Q: What chemical problem does this site on a bacterial DUF1987 domain-containing protein pose for a nanobody?

A: Its helices and loops mix leucines and isoleucines with lysines and glutamates, so a binder has to cover greasy patches while accommodating charges of both signs. All structures and binding effects here are computed predictions, not measurements.

Q: The target is: MENLFIQGNTDTPTISFDTHKNSFEVSGKIMPEDAAKCFEPMRNWFIDHGKLLKNQTKIVFKLDYINLESCKELLNLLILVEKSILLEGNSIEIDWYVKENNSIVQDTGQDLAELIKIPVNFKKY

The starting nanobody is: QVQLQESGGGLVQPGGSLRLSCAASGSISSLLLMGWYRQPPGKQREWVATIFSDGSTYYADSVKGRFAISRDNAKNTVYLQMNDLKPEDTAVYYCNAYSKKTDSWGQGTQVTVSS

How do we compare variants?

A: Each is judged against the template, the best design so far. Mutations are always in the binder, numbered sequentially rather than by an antibody scheme.

Q: Ser99, in CDR3, has no steady target contact. What is the predicted effect of Ser99Asn?

A: None to speak of, so the template stays. Asn99 hydrogen-bonds through its backbone to target Lys117, but the pose shifts and binder Tyr37 loses its hydrogen bond to target Lys83. Gains and losses may cancel.

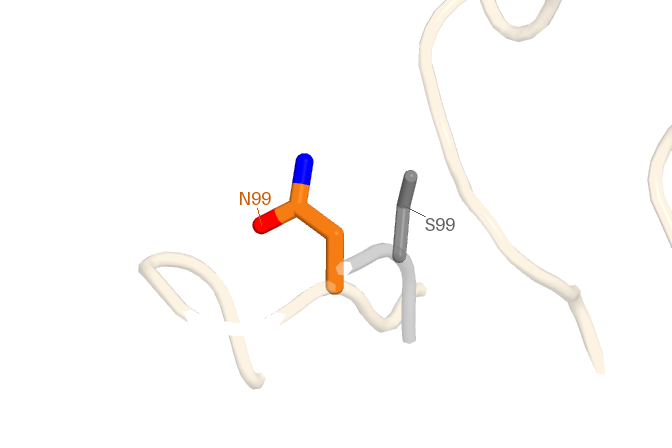
Ser99Asn, with no target residue near enough to draw; close-ups show old side chains gray, new ones orange and target residues blue. Here and below, any dashes link polar atoms that lie close in one sampled model; the text goes by what most predictions agree on, which may be fewer bonds.

Q: Phe52, in CDR2, rests on target Asn76. In CDR3, Tyr98 touches target Ile79 and hydrogen-bonds to Glu82 and the Leu115 backbone, while Lys101 bonds to the target's Ala113 backbone and lies along residues 114–116. Does predicted binding fall with Phe52Thr/Tyr98Phe/Lys101Leu?

A: Yes, sharply, and no reliable pose emerges. An aromatic ring, a hydroxyl and a charge vanish together, so the blame cannot be assigned.

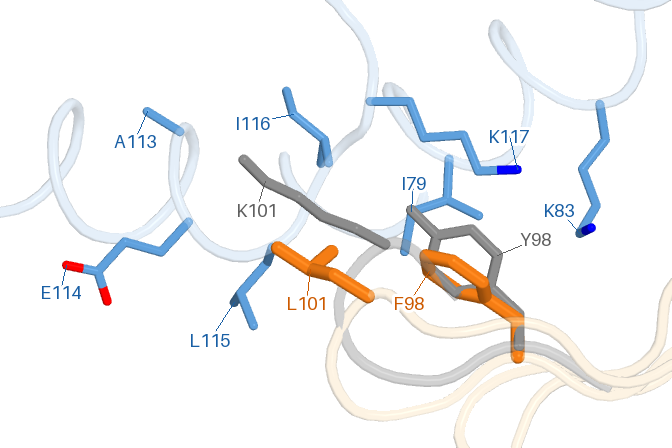
Tyr98Phe and Lys101Leu overlaid on the template's pose, near target Ile79 and Leu115.

Q: Tyr98Trp changes only that tyrosine between target Ile79, Glu82 and Leu115. Is the predicted effect positive, negative or null?

A: Strongly negative, with the placement uncertain. Tryptophan is bulkier and probably cannot reproduce the tyrosine's hydrogen bonds.

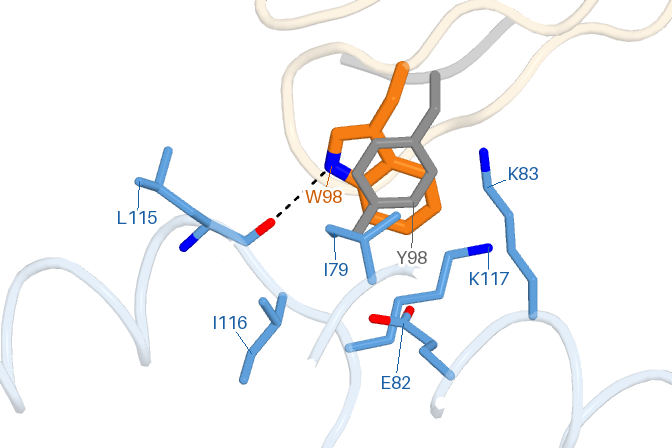
Tyr98Trp beside target Ile79, Glu82 and Leu115.

Q: Leu33, in CDR1, lies against target Ile79 and Lys83. What would you expect from Leu33Ile/Phe52Tyr/Tyr98Ser, which also alters the contacts with target Asn76 and Glu82?

A: Much weaker predicted binding, without a dependable pose. Serine keeps a hydroxyl but is probably too short to reach the tyrosine's partners, though the other mutations may contribute.

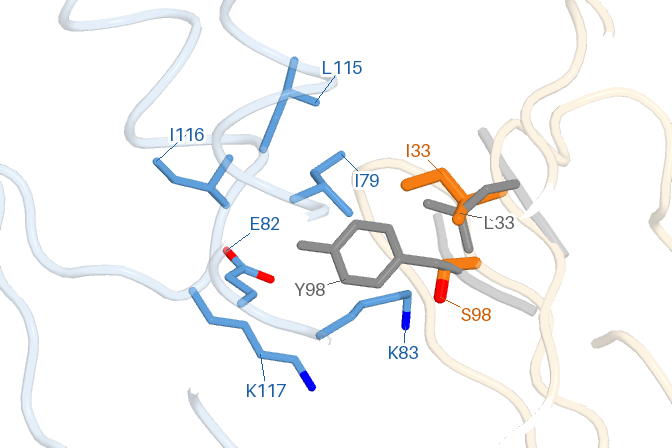
Leu33Ile and Tyr98Ser overlaid on the template's pose, near target Ile79, Glu82 and Lys83.

Q: In CDR2, Thr50 grazes target Lys83, and Asp54 forms a salt bridge with target Lys72 close to Glu73. Is Thr50Gln/Asp54Gln/Tyr98Gln predicted to bind more tightly or more loosely?

A: Far more loosely, with no credible docking. Losing both the salt-bridging charge and the ring at 98 could explain it.

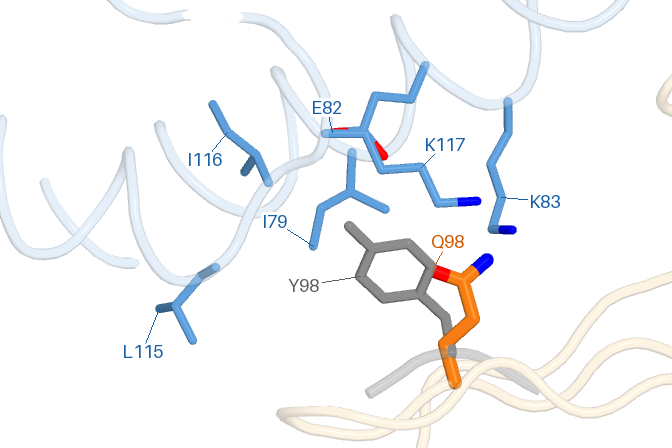
Tyr98Gln overlaid on the template's pose, near target Ile79, Glu82 and Leu115.

Q: Leu33 touches target Ile79 and Lys83; in CDR2, Ser56 has no lasting contact and Tyr59 brushes target Ile47. What is the forecast for Leu33Val/Ser56Thr/Tyr59His?

A: Improvement, and this becomes the template. Val33 keeps only target Ile79, while Thr56 and His59 add no contacts. Binder Tyr37 now bonds to the backbone of target Lys83, and Tyr98 gains packing on target Lys117. The binder may settle better, but no single mutation can be credited.

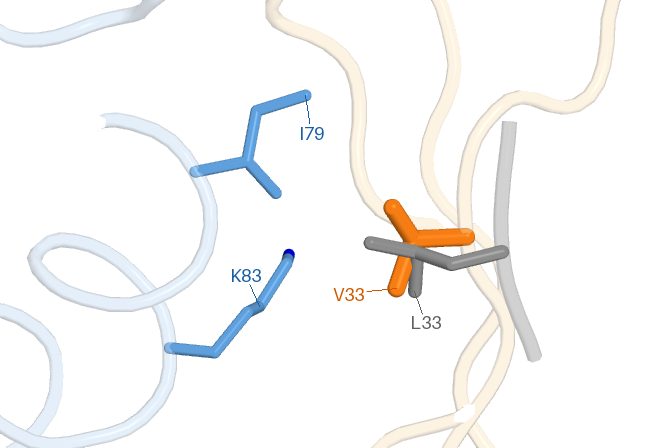
Leu33Val beside target Ile79 and Lys83.

Q: Asp103, in CDR3, forms salt bridges with target Lys83 and Lys117, Tyr98 lies against both, and Thr50 skims Lys83. Does Thr50Ile/Tyr98Phe/Asp103Glu lower predicted binding?

A: Yes, greatly, leaving the pose unresolved. The mutations look mild, but together they may disturb the polar network around those lysines.

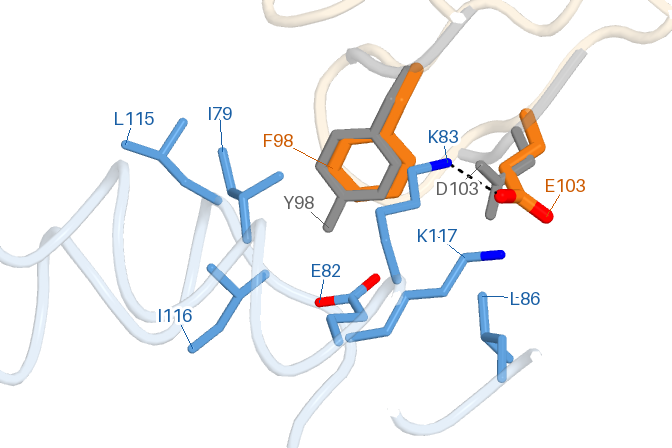
Tyr98Phe and Asp103Glu near target Glu82, Lys83 and Lys117.

Q: Tyr98Phe/Asp103Thr changes the same two CDR3 contacts and leaves Thr50 alone. Is the predicted effect positive, negative or null?

A: Heavily negative, with no trustworthy pose. Phenylalanine lacks the hydroxyl and threonine the charge, so either loss could matter.

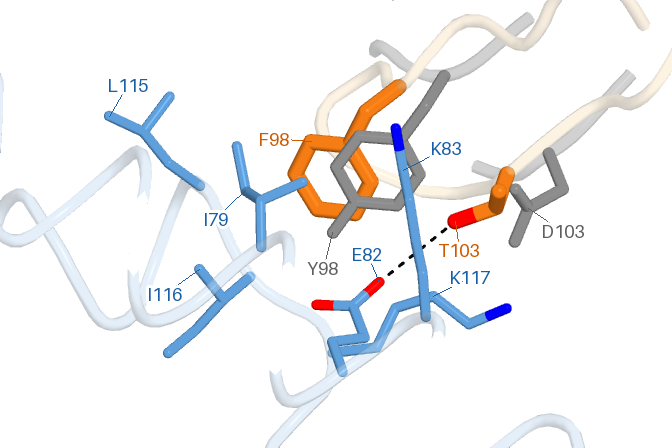
Tyr98Phe and Asp103Thr near target Glu82, Lys83 and Lys117.

Q: Lys100, in CDR3, leans on target Leu115. What should Lys100Thr do?

A: It is predicted to weaken binding severely, and the docking becomes uncertain. One packing contact hardly explains that. Lysine's flexible reach or its charge near target Glu114 may matter.

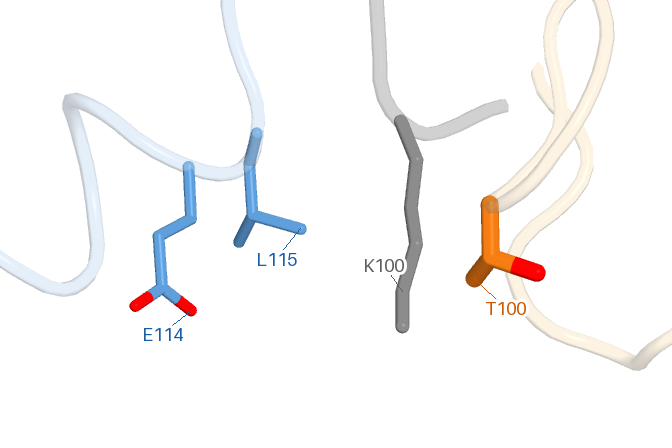
Lys100Thr overlaid on the template's pose, beside target Glu114 and Leu115.

Q: Tyr58, in CDR2, hydrogen-bonds to target Arg43 and packs against it, Ile47 and Leu80. Is Tyr58Asn expected to bind more tightly or more loosely?

A: More loosely, so the template stands. Asn58 only grazes target Glu73 and Asn76, and binder Trp47 loses target Lys83 and Ser84. A small amide probably cannot replace the ring's broad surface.

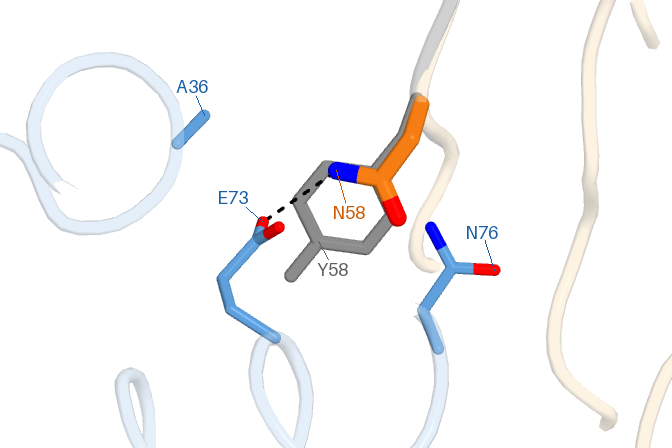
Tyr58Asn, with the template overlaid on the new pose, near target Glu73 and Asn76.

Q: Asp103Glu alone lengthens the acid bridging target Lys83 and Lys117. What is the predicted consequence?

A: Decline, a steep one, with no settled pose. The charge is preserved, which suggests that the salt bridges or the loop's shape depend on aspartate's shorter reach.

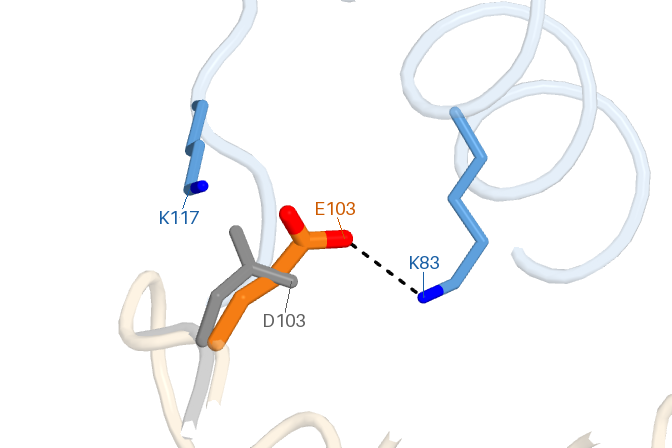
Asp103Glu beside target Lys83 and Lys117.

Q: Tyr98 bonds to target Glu82 and Leu115, and Lys101 to target Ala113 while touching Glu114 and Ile116. Does predicted binding drop with Tyr98Phe/Lys101Gly?

A: Yes, drastically, and the placement is unreliable. Glycine removes a side chain and may loosen CDR3, but its effect is inseparable from the missing hydroxyl.

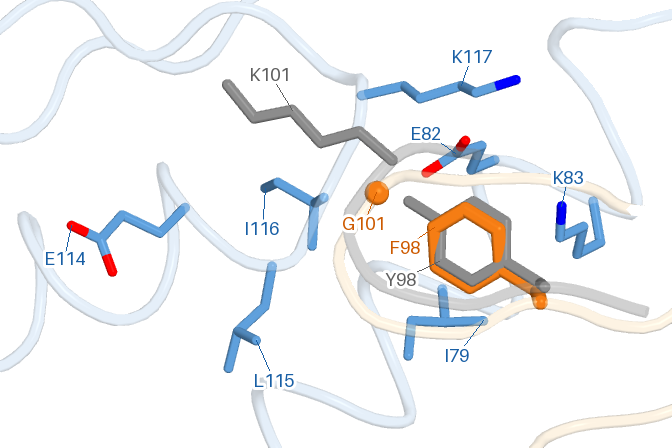
Tyr98Phe and Lys101Gly near target Glu82, Glu114 and Ile116.

Q: Phe52 now sits on target Asn76 and Ile79. Is the predicted effect of Phe52Trp positive, negative or null?

A: Positive, making this the template. Trp52 keeps both contacts, reaches target Leu75 and hydrogen-bonds to Asn76. The larger ring with its NH donor seems suited to this partly greasy, partly polar patch. Binder framework residues Gln44 and Arg45 also gain target Lys51, while Val33 loses target Ile79.

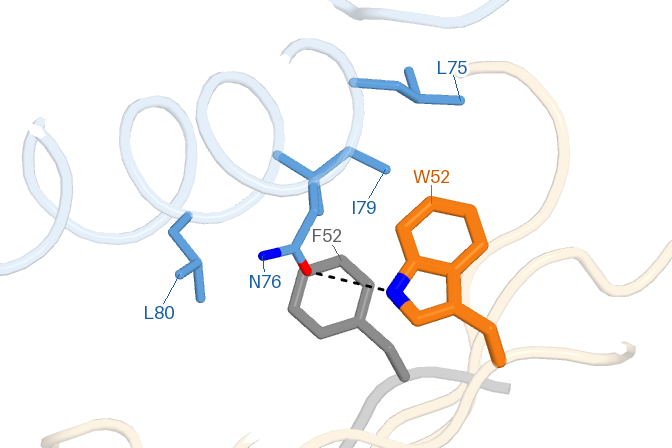
Phe52Trp beside target Leu75, Asn76 and Ile79.

Q: Asp54 pairs with target Lys72, while Tyr98 and Lys101 both bond to the backbone of target Leu115. What do you expect of Asp54Ser/Tyr98Asp/Lys101Phe?

A: Much weaker predicted binding, with no convincing pose. The salt-bridging acid goes, and Asp98 could repel target Glu82, though neither effect is isolated.

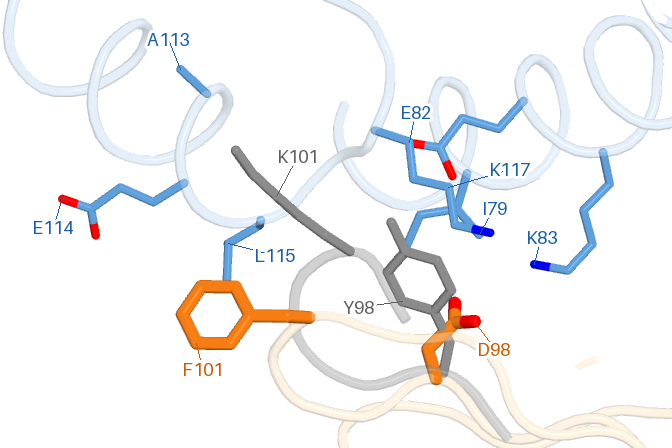
Tyr98Asp and Lys101Phe overlaid on the template's pose, near target Glu82, Glu114 and Leu115.

Q: Val33 now has no steady contact, and Lys100 still touches target Leu115. Is Val33Tyr/Lys100Ile predicted to bind more tightly or more loosely?

A: Far more loosely, and its position is uncertain. Isoleucine, like threonine, lacks lysine's reach and charge, but Tyr33 could also crowd the interface.

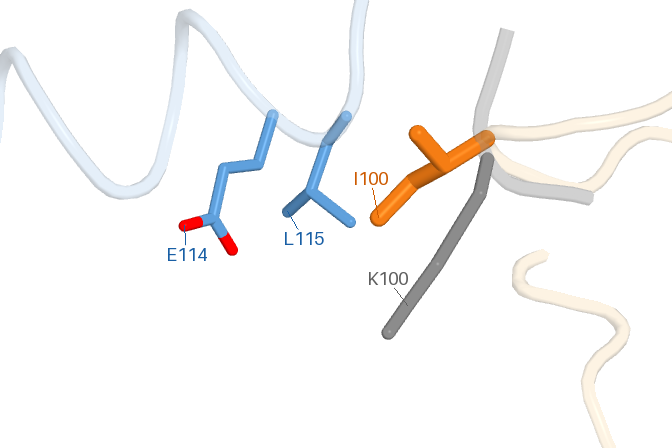
Lys100Ile overlaid on the template's pose, beside target Glu114 and Leu115.

Q: Tyr58 now bonds to target Glu73 and touches Asn76, while Tyr98 and Lys100 meet target Leu115. What is the prediction for Tyr58Glu/Tyr98Gly/Lys100Trp?

A: Decline, and a large one, with no firm pose. Two contacting rings disappear, Glu58 may repel target Glu73, and Lys100 is lost, so several causes are plausible.

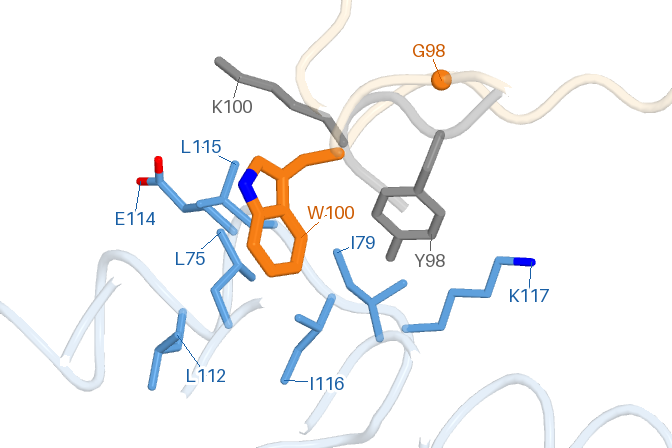
Tyr98Gly and Lys100Trp overlaid on the template's pose, near target Ile79, Glu114 and Leu115.

Q: Tyr98 packs against target Ile79 and Glu82, bonding to Glu82 and the Leu115 backbone. Does Tyr98Phe by itself reduce predicted binding?

A: Yes, severely, leaving no reliable pose. Only the hydroxyl is removed, so its hydrogen bonds appear essential. That loss could also account for the earlier Phe98 combinations.

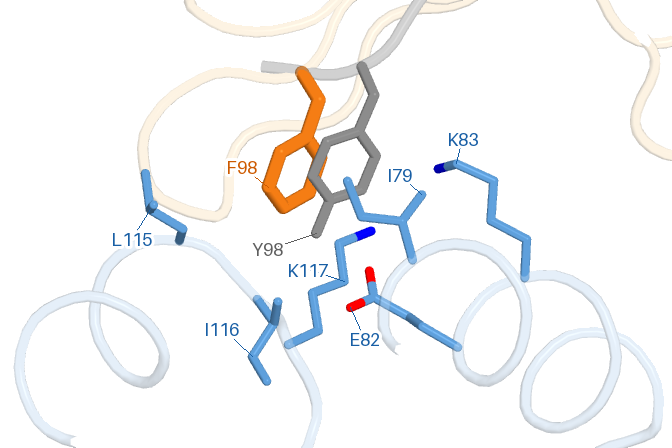
Tyr98Phe beside target Ile79, Glu82 and Leu115.

Q: Neither Leu31 nor Val33, both in CDR1, holds a steady target contact. Is the predicted effect of Leu31Ile/Val33Leu positive, negative or null?

A: Positive, and it becomes the template. The restored Leu33 reaches target Ile79, while Ile31 makes no lasting contact. Leucine's extra length plausibly helps in this pose, although the two mutations are not tested separately.

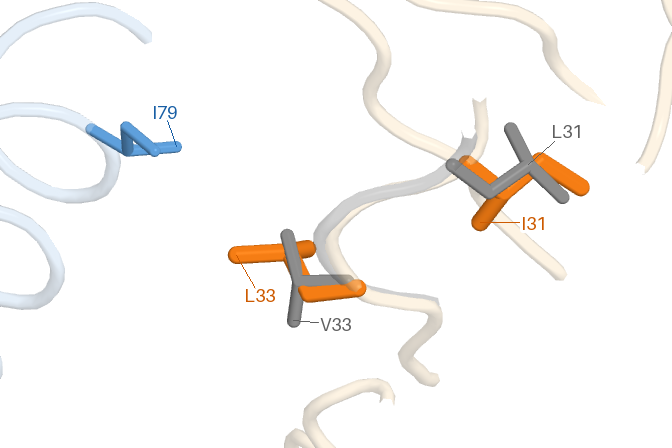
Leu31Ile and Val33Leu near target Ile79.

Q: Which design is best overall?

A: That one, which carries Leu31Ile/Phe52Trp/Ser56Thr/Tyr59His relative to the start. It is predicted to bind far better, with a confidently modelled interface.

Its sequence is: QVQLQESGGGLVQPGGSLRLSCAASGSISSILLMGWYRQPPGKQREWVATIWSDGTTYHADSVKGRFAISRDNAKNTVYLQMNDLKPEDTAVYYCNAYSKKTDSWGQGTQVTVSS

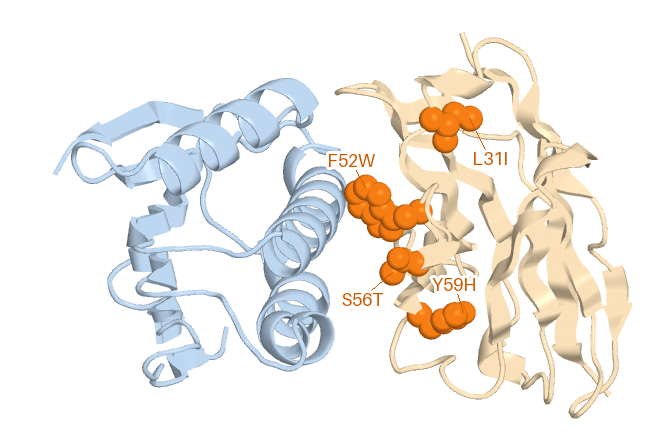
The final complex, with the target pale blue, the binder pale orange and side chains differing from the start as orange spheres.

Q: What does this target want from a binder?

A: In CDR3, the predictions favor tyrosine at 98, with its ring on target Ile79 and its hydroxyl available to Glu82 and the Leu115 backbone. They favor aspartate at 103 for target Lys83 and Lys117, and lysine at 100 against target Leu115. Lys101 follows the same target loop, though it is never changed alone.

Along the target's helix, they favor tryptophan at 52 for Leu75 and Asn76, tyrosine at 58 for Glu73 and Asn76 and, more tentatively, leucine at 33 for Ile79. Binder Asp54 and Thr56 engage target Lys72, and framework Trp47 covers target Arg43, Ile47 and Leu80.

They argue against shrinking Tyr58 to asparagine, replacing Lys100 or Tyr98, and lengthening Asp103. At this site, even one missing hydroxyl or one extra methylene can undo the predicted interface.